# Substitutions in a minibinder against a Latilactobacillus PepSY domain-containing protein

The target is a PepSY domain-containing protein from Latilactobacillus.

Target sequence: MKKSPLLIGLLTIALLAGCSNQQAKQTASTKKATTVKQQTPTKLQPKVSLEKARELFKQQYPNADISELQLKKQLNKTVYHLTGLSDTEELEMQIDSQTGDISHLTKETLDTDEQHGVARQKERFDFKSLMTLEAAQKKAQHYFDGDVLEATLEKDDGVVYWEIEGHQKHQKMQVKIDATTGEVVDTELDD

Starting binder: MARRRLVIEYDEDDDYEVLRDLLWRFERYYRQAVESGSPDSFAKLERTHRRLVRLLAIIARRRRR

Co-folded model of the target and the binder:
Amino acid sequence: MKKSPLLIGLLTIALLAGCSNQQAKQTASTKKATTVKQQTPTKLQPKVSLEKARELFKQQYPNADISELQLKKQLNKTVYHLTGLSDTEELEMQIDSQTGDISHLTKETLDTDEQHGVARQKERFDFKSLMTLEAAQKKAQHYFDGDVLEATLEKDDGVVYWEIEGHQKHQKMQVKIDATTGEVVDTELDD
Amino acid sequence: MARRRLVIEYDEDDDYEVLRDLLWRFERYYRQAVESGSPDSFAKLERTHRRLVRLLAIIARRRRR
Repeated sequence: MKKSPLLIGLLTIALLAGCSNQQAKQTASTKKATTVKQQTPTKLQPKVSLEKARELFKQQYPNADISELQLKKQLNKTVYHLTGLSDTEELEMQIDSQTGDISHLTKETLDTDEQHGVARQKERFDFKSLMTLEAAQKKAQHYFDGDVLEATLEKDDGVVYWEIEGHQKHQKMQVKIDATTGEVVDTELDD
Repeated sequence: MARRRLVIEYDEDDDYEVLRDLLWRFERYYRQAVESGSPDSFAKLERTHRRLVRLLAIIARRRRR
């Protein structure tokens, strides 16, 4: 009166022998399609969108403009690091990209020559004219095989750049992209 | 005349994480200054350097207690 399920399992295996001919045919065809689809490494996939992160920053600091935005993997989290400028202060906040939890708020008074909106105006972004995080990651992934680790949006000398970092074997690849034109302007392989 | 101050809202157990993030940011601006030589990159580097020094002073005071 015991072990009857095991005998039924064996009979099922015998019937699978016939199905194996069908599965072998499908497996060969599926392998071709699967092989074509298995070429994409993992991107940063925040649940909190970049647009929502910008809204949270504006709610926290209504008199400031973002001057740097970074999304990076930290331990078991992916976190936004936002930096902004008011007319008088540099402001920071972090946002957990999965939960929306806000942390690490800082304010610091700007030096005299940076005040009256001087630094704020120089360093702020026009996000409307910029390529998306998804587009920047897609462009950068042509240059490395592994996962995206970090994406940084920042301005230098009037030009806004995406800098995307990802795994390249045992090293890291950094890809710098003009965020307005989509042109890759630099690549660097680091240890 | 506005007073210069740094206001930090995080647990002091996070001091070294915050310091590390700031060092990373300093290094990024340092690279930009070397690569482009732009006045903007030097201004950001100098601002970040001052923040770094101030944060280290805060951490050092906490460690002396």

All structures and outcomes here are computed predictions, not experimental measurements.

## 1. Y10S, R28Y and R51K

Together, Y10S, R28Y and R51K are predicted to be very harmful. In the starting binder, loop residue Y10 rests against target H104, while helical R28 forms salt bridges with target E68 and E154, and R51 with E90, E92 and E108. The mutant cannot be placed reliably on the target. Losing an aromatic ring and a positive charge may both matter, but the effects cannot be separated.

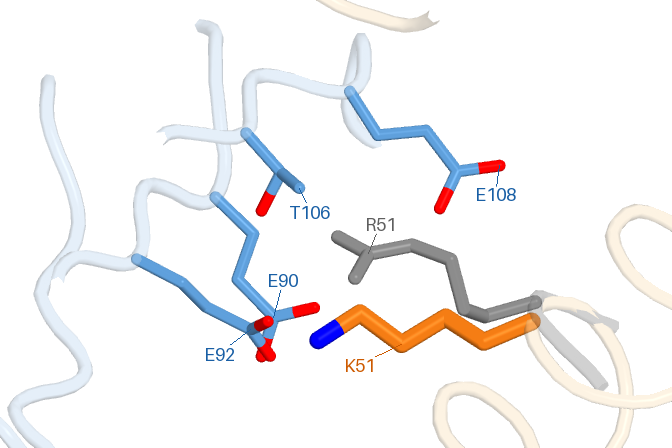
R51K near target E90, E92, T106 and E108, overlaid on the earlier pose, with the old side chain gray, the new one orange and target residues blue. Only one of the repeated predictions is pictured each time, with dashes for its possible hydrogen bonds; some don't hold up in repeat predictions, and the text doesn't count them.

## 2. E35R

E35R, in the binder's first helix, is predicted to be harmless, with no clear gain. Arginine replaces an unfavorable approach to target D186 and E188 with salt bridges to these and E163. However, the pose shifts and binder D21 loses its salt bridge to target K72, perhaps offsetting the benefit. The starting binder remains the working design.

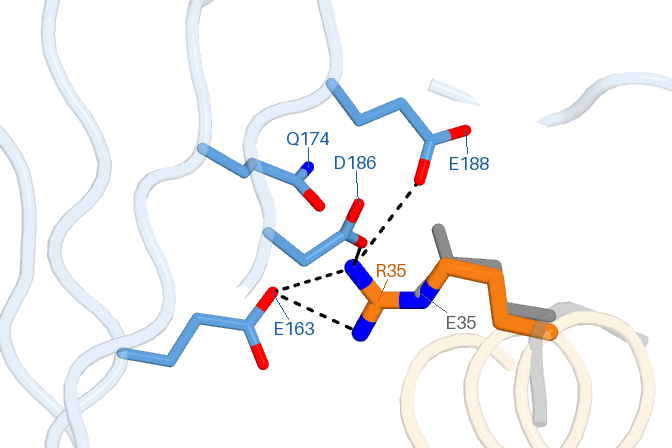
E35R near target E163, D186 and E188, with the old binder overlaid on the new pose.

## 3. R28Q

The R28Q mutant is expected to be a weaker binder. Glutamine can form hydrogen bonds but cannot replace the salt bridges from the first helix to target E68 and E154. No dependable pose emerges, suggesting that this charge helps anchor the helix.

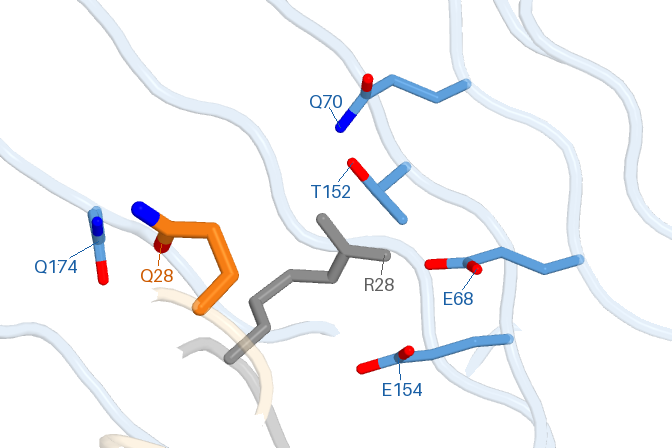
R28Q near target E68 and E154.

## 4. L6G, V7I and R47M

With L6G, V7I and R47M, the binder is much less likely to bind, by the model. In the working design's short strand, L6 lies against target E108 and V7 pairs backbones with K107. R47, in the second helix, bridges target E90, E114 and E123. Glycine may loosen the strand and methionine removes a charge, but the mutant's placement is uncertain and no substitution can be singled out.

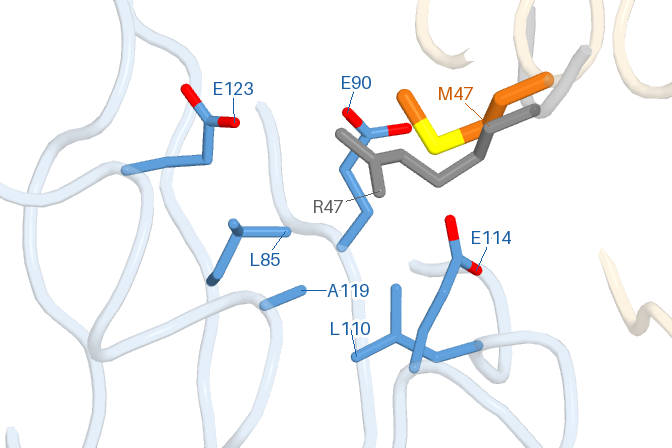
R47M near target E90, E114 and E123.

## 5. R47M, R50Y and R54K

Combining R47M, R50Y and R54K is predicted to weaken binding greatly. These second-helix arginines face acidic target residues: R47 engages E90, E114 and E123, R50 engages D111 and E114, and R54 engages E108. Only position 54 stays charged, which plausibly explains why the model finds no settled arrangement.

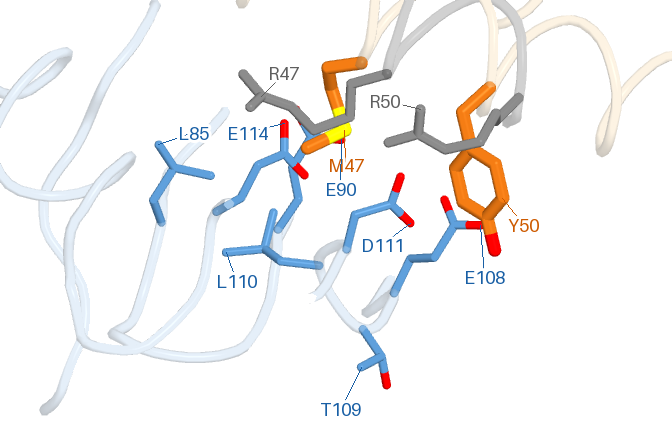
R47M and R50Y near target E90, D111 and E114, overlaid on the earlier pose.

## 6. E9D

E9D is predicted to strengthen binding. This loop residue, just past the binder's strand, keeps its backbone pairing with target L105. Aspartate also touches target H104 and hydrogen-bonds to the backbone of H104 and L105, probably because the shorter side chain holds its carboxylate at a better distance. The mutant becomes the working design.

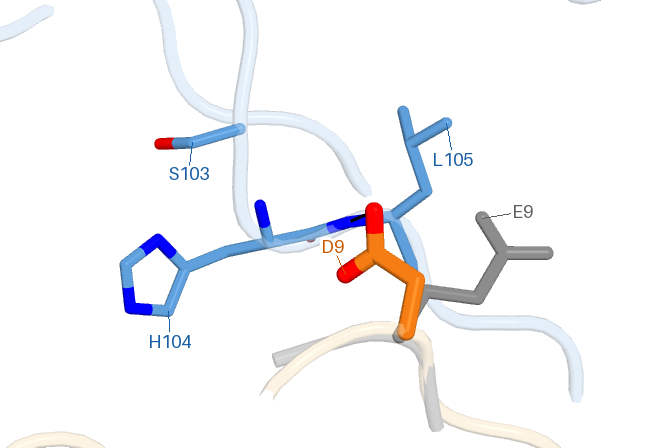
E9D beside target H104 and L105.

## 7. I8V, E35R and D40Q

The combination of I8V, E35R and D40Q is predicted to be helpful. In the strand, V8 nestles against target T106, which isoleucine only grazed. R35 again turns repulsion into salt bridges with target E163, D186 and E188. At the start of the second helix, Q40 gives up a salt bridge to target K122 but escapes repulsion from D157, hydrogen-bonding to the K155 and D157 backbones.

Elsewhere, binder K44 gains a salt bridge to target E154, while D9 loses its added hydrogen bonds. Better charge matching may explain the gain, though E35R alone made no clear difference earlier. All three substitutions enter the working design.

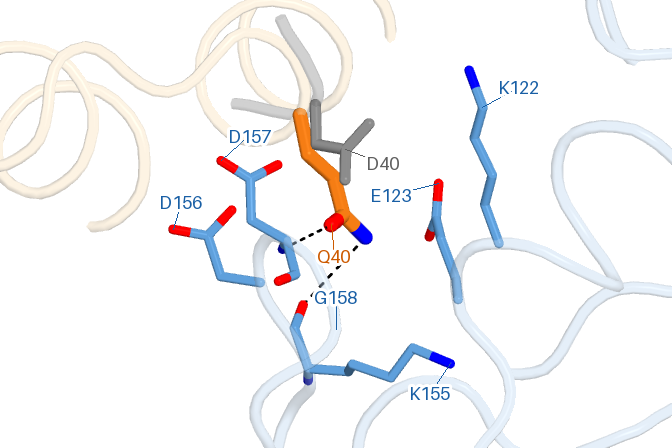
D40Q near target K122, K155, D156 and D157.

## 8. V7T

V7T is predicted to be harmful. Threonine resembles valine in shape but is more polar, and it preserves the strand's backbone pairing with target K107. No interface contact is seen to break, so the contacts leave the decline unexplained. V7 stays.

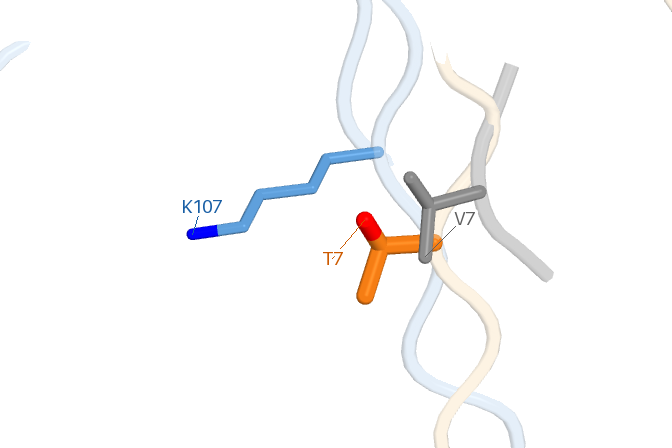
V7T beside target K107.

## 9. Y10F, R25E and R51E

A mutant carrying Y10F, R25E and R51E is expected to be a far weaker binder. Binder R25 and R51, one on each helix, both form salt bridges with target E90 and E92. Glutamates would probably be repelled there, and the ring that met target H104 also loses its hydroxyl. The resulting pose is too uncertain to apportion the effect.

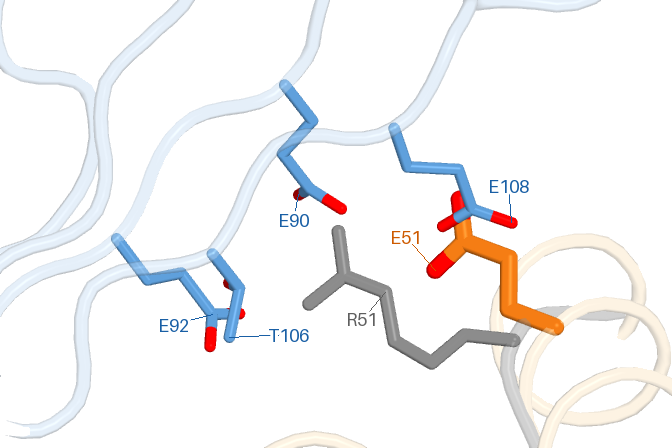
R51E near target E90, E92 and E108, overlaid on the earlier pose.

## 10. R51L

R51L makes the design less likely to bind, by the model. Leucine still lies against target E108 but cannot form salt bridges with E90, E92 or E108, and binder V8 loses contact with target T106. Nonpolar contact alone appears insufficient at this acidic patch.

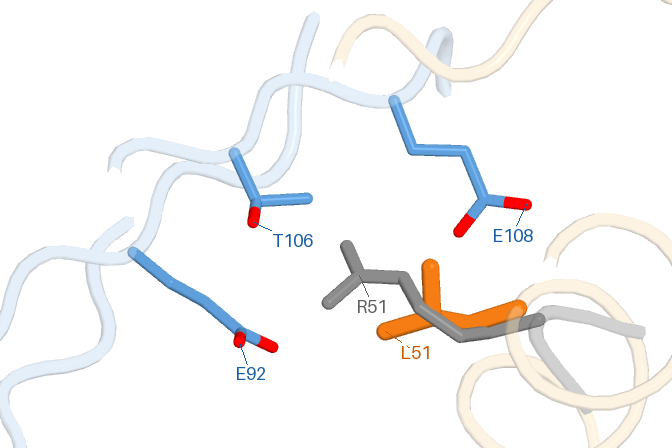
R51L near target E92, T106 and E108, with the old binder overlaid on the new pose.

## 11. V8W, D21L and K44D

Introducing V8W, D21L and K44D is predicted to weaken binding sharply. Tryptophan may crowd the strand's contact with target T106, leucine removes the first helix's salt bridge to target K72, and aspartate reverses the charge facing target E154. Any of these could contribute, as the mutant has no trustworthy pose.

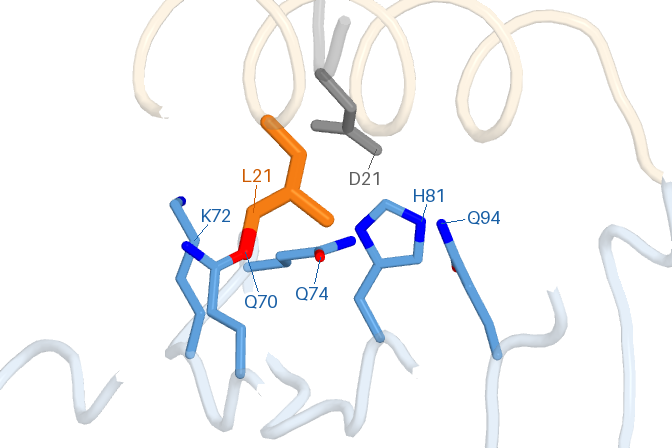
D21L near target K72, Q74 and H81.

## 12. Q40E

Predicted binding is essentially unchanged by Q40E. Glutamate hydrogen-bonds to the backbone of target D157 and G158, where glutamine reached K155 and D157, but it brings a negative charge near D156. The loop seems to accept either polar side chain. The working design keeps Q40.

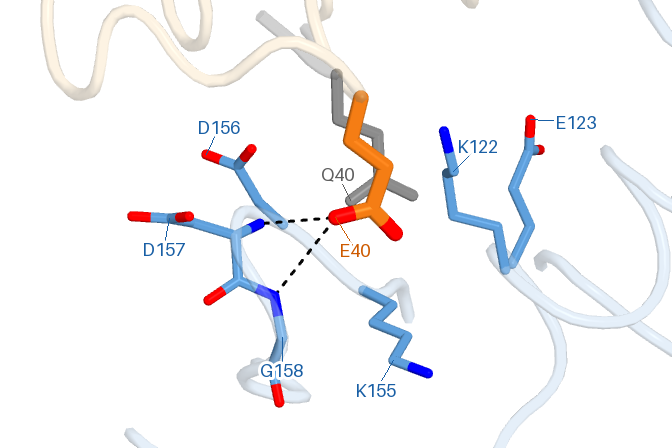
Q40E near target K155, D156, D157 and G158.

## 13. Y10F

On its own, Y10F is predicted to be harmful. Tyrosine leaned against target H104, whereas phenylalanine makes no lasting target contact. The pose shifts, and binder R5, L6 and V7 lose their contacts with target T109, E108 and K107, respectively. The hydroxyl may help position the loop and the neighboring strand, although no hydrogen bond from it to the target is seen.

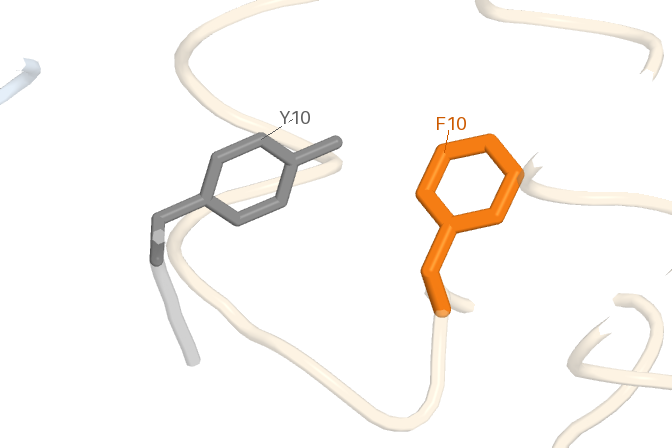
Y10F with the old binder overlaid on the new pose, and no target residue close enough to draw.

## 14. L22H

The L22H mutant is expected to be a stronger binder. Leucine at this first-helix position had no consistent target contact, but histidine hydrogen-bonds to target E92, a likely source of the gain. Binder R51 also gains a hydrogen bond to target T106, while E17 loses one to target Q74. H22 joins the working design.

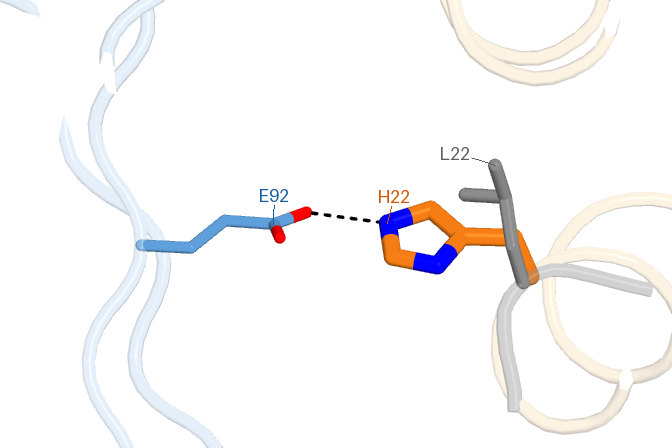
L22H beside target E92.

## 15. L6Y

By the model, L6Y leaves the design much less likely to bind. Like leucine, tyrosine sits against target E108. Elsewhere, binder D14 loses its hydrogen bond to target H104, and R47 trades close contact with target E90 for E114. The larger ring may disturb how the strand sits, but these modest changes do not fully explain so large a decline.

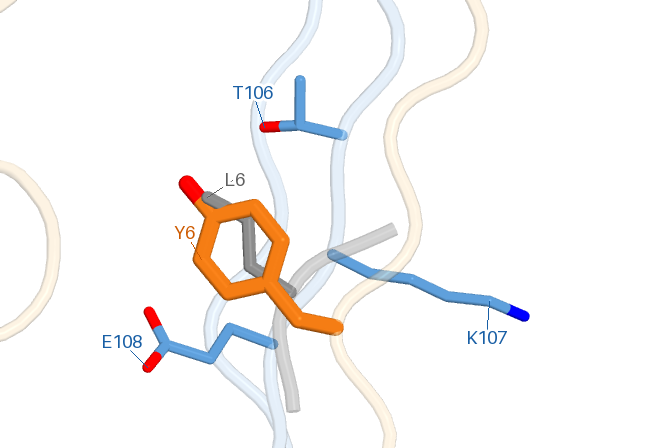
L6Y near target T106, K107 and E108.

## 16. R51K

Alone, R51K is predicted to be harmless, with little change either way. Lysine keeps the salt bridges to target E90 and E92, but loses the one to E108 and the hydrogen bond to T106. Alongside R51L, this suggests that positive charge matters more here than arginine's particular shape. The working design retains R51.

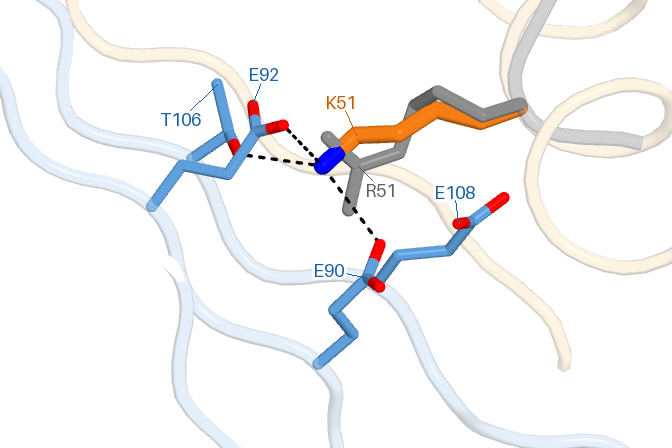
R51K near target E90, E92, T106 and E108.

## Final design

The best design is mutant 14, carrying I8V, E9D, L22H, E35R and D40Q. It is expected to be a much stronger binder than the starting sequence, and its interface is modelled with confidence.

Final binder: MARRRLVVDYDEDDDYEVLRDHLWRFERYYRQAVRSGSPQSFAKLERTHRRLVRLLAIIARRRRR

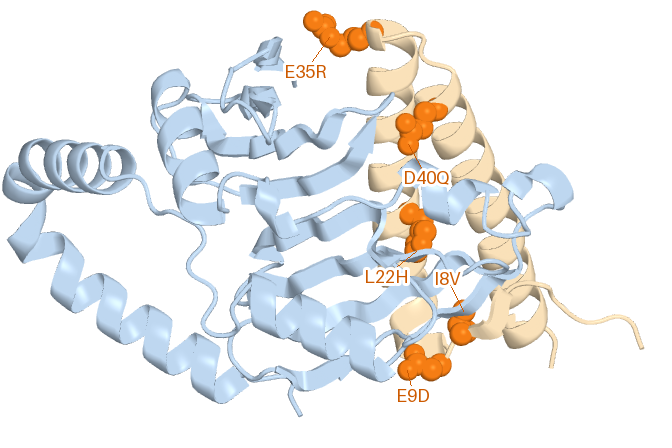
The final complex, with the target pale blue, the binder pale orange and the substituted side chains as orange spheres.

## What the target wants from a binder

The predictions favor positively charged helices facing the target's acidic surface. Binder position 28 prefers arginine to glutamine opposite target E68 and E154, and position 51 accepts arginine or lysine opposite E90 and E92. Binder R25, K44, R47, R50 and R54 also form salt bridges, though they were changed only in combinations. A hydrogen-bonding side chain at position 22 suits target E92, and binder D21 complements target K72. Positions 35 and 40 appear more tolerant of charge changes.

The predictions also favor a short strand and loop paired with target residues H104 to T109, with binder L6, V7, V8, D9 and Y10. Similar-looking side chains are not safe replacements here, as V7T and Y10F show. The modelled outcomes argue against a bulky aromatic at position 6, and against removing or reversing the positive charges at the center of the interface.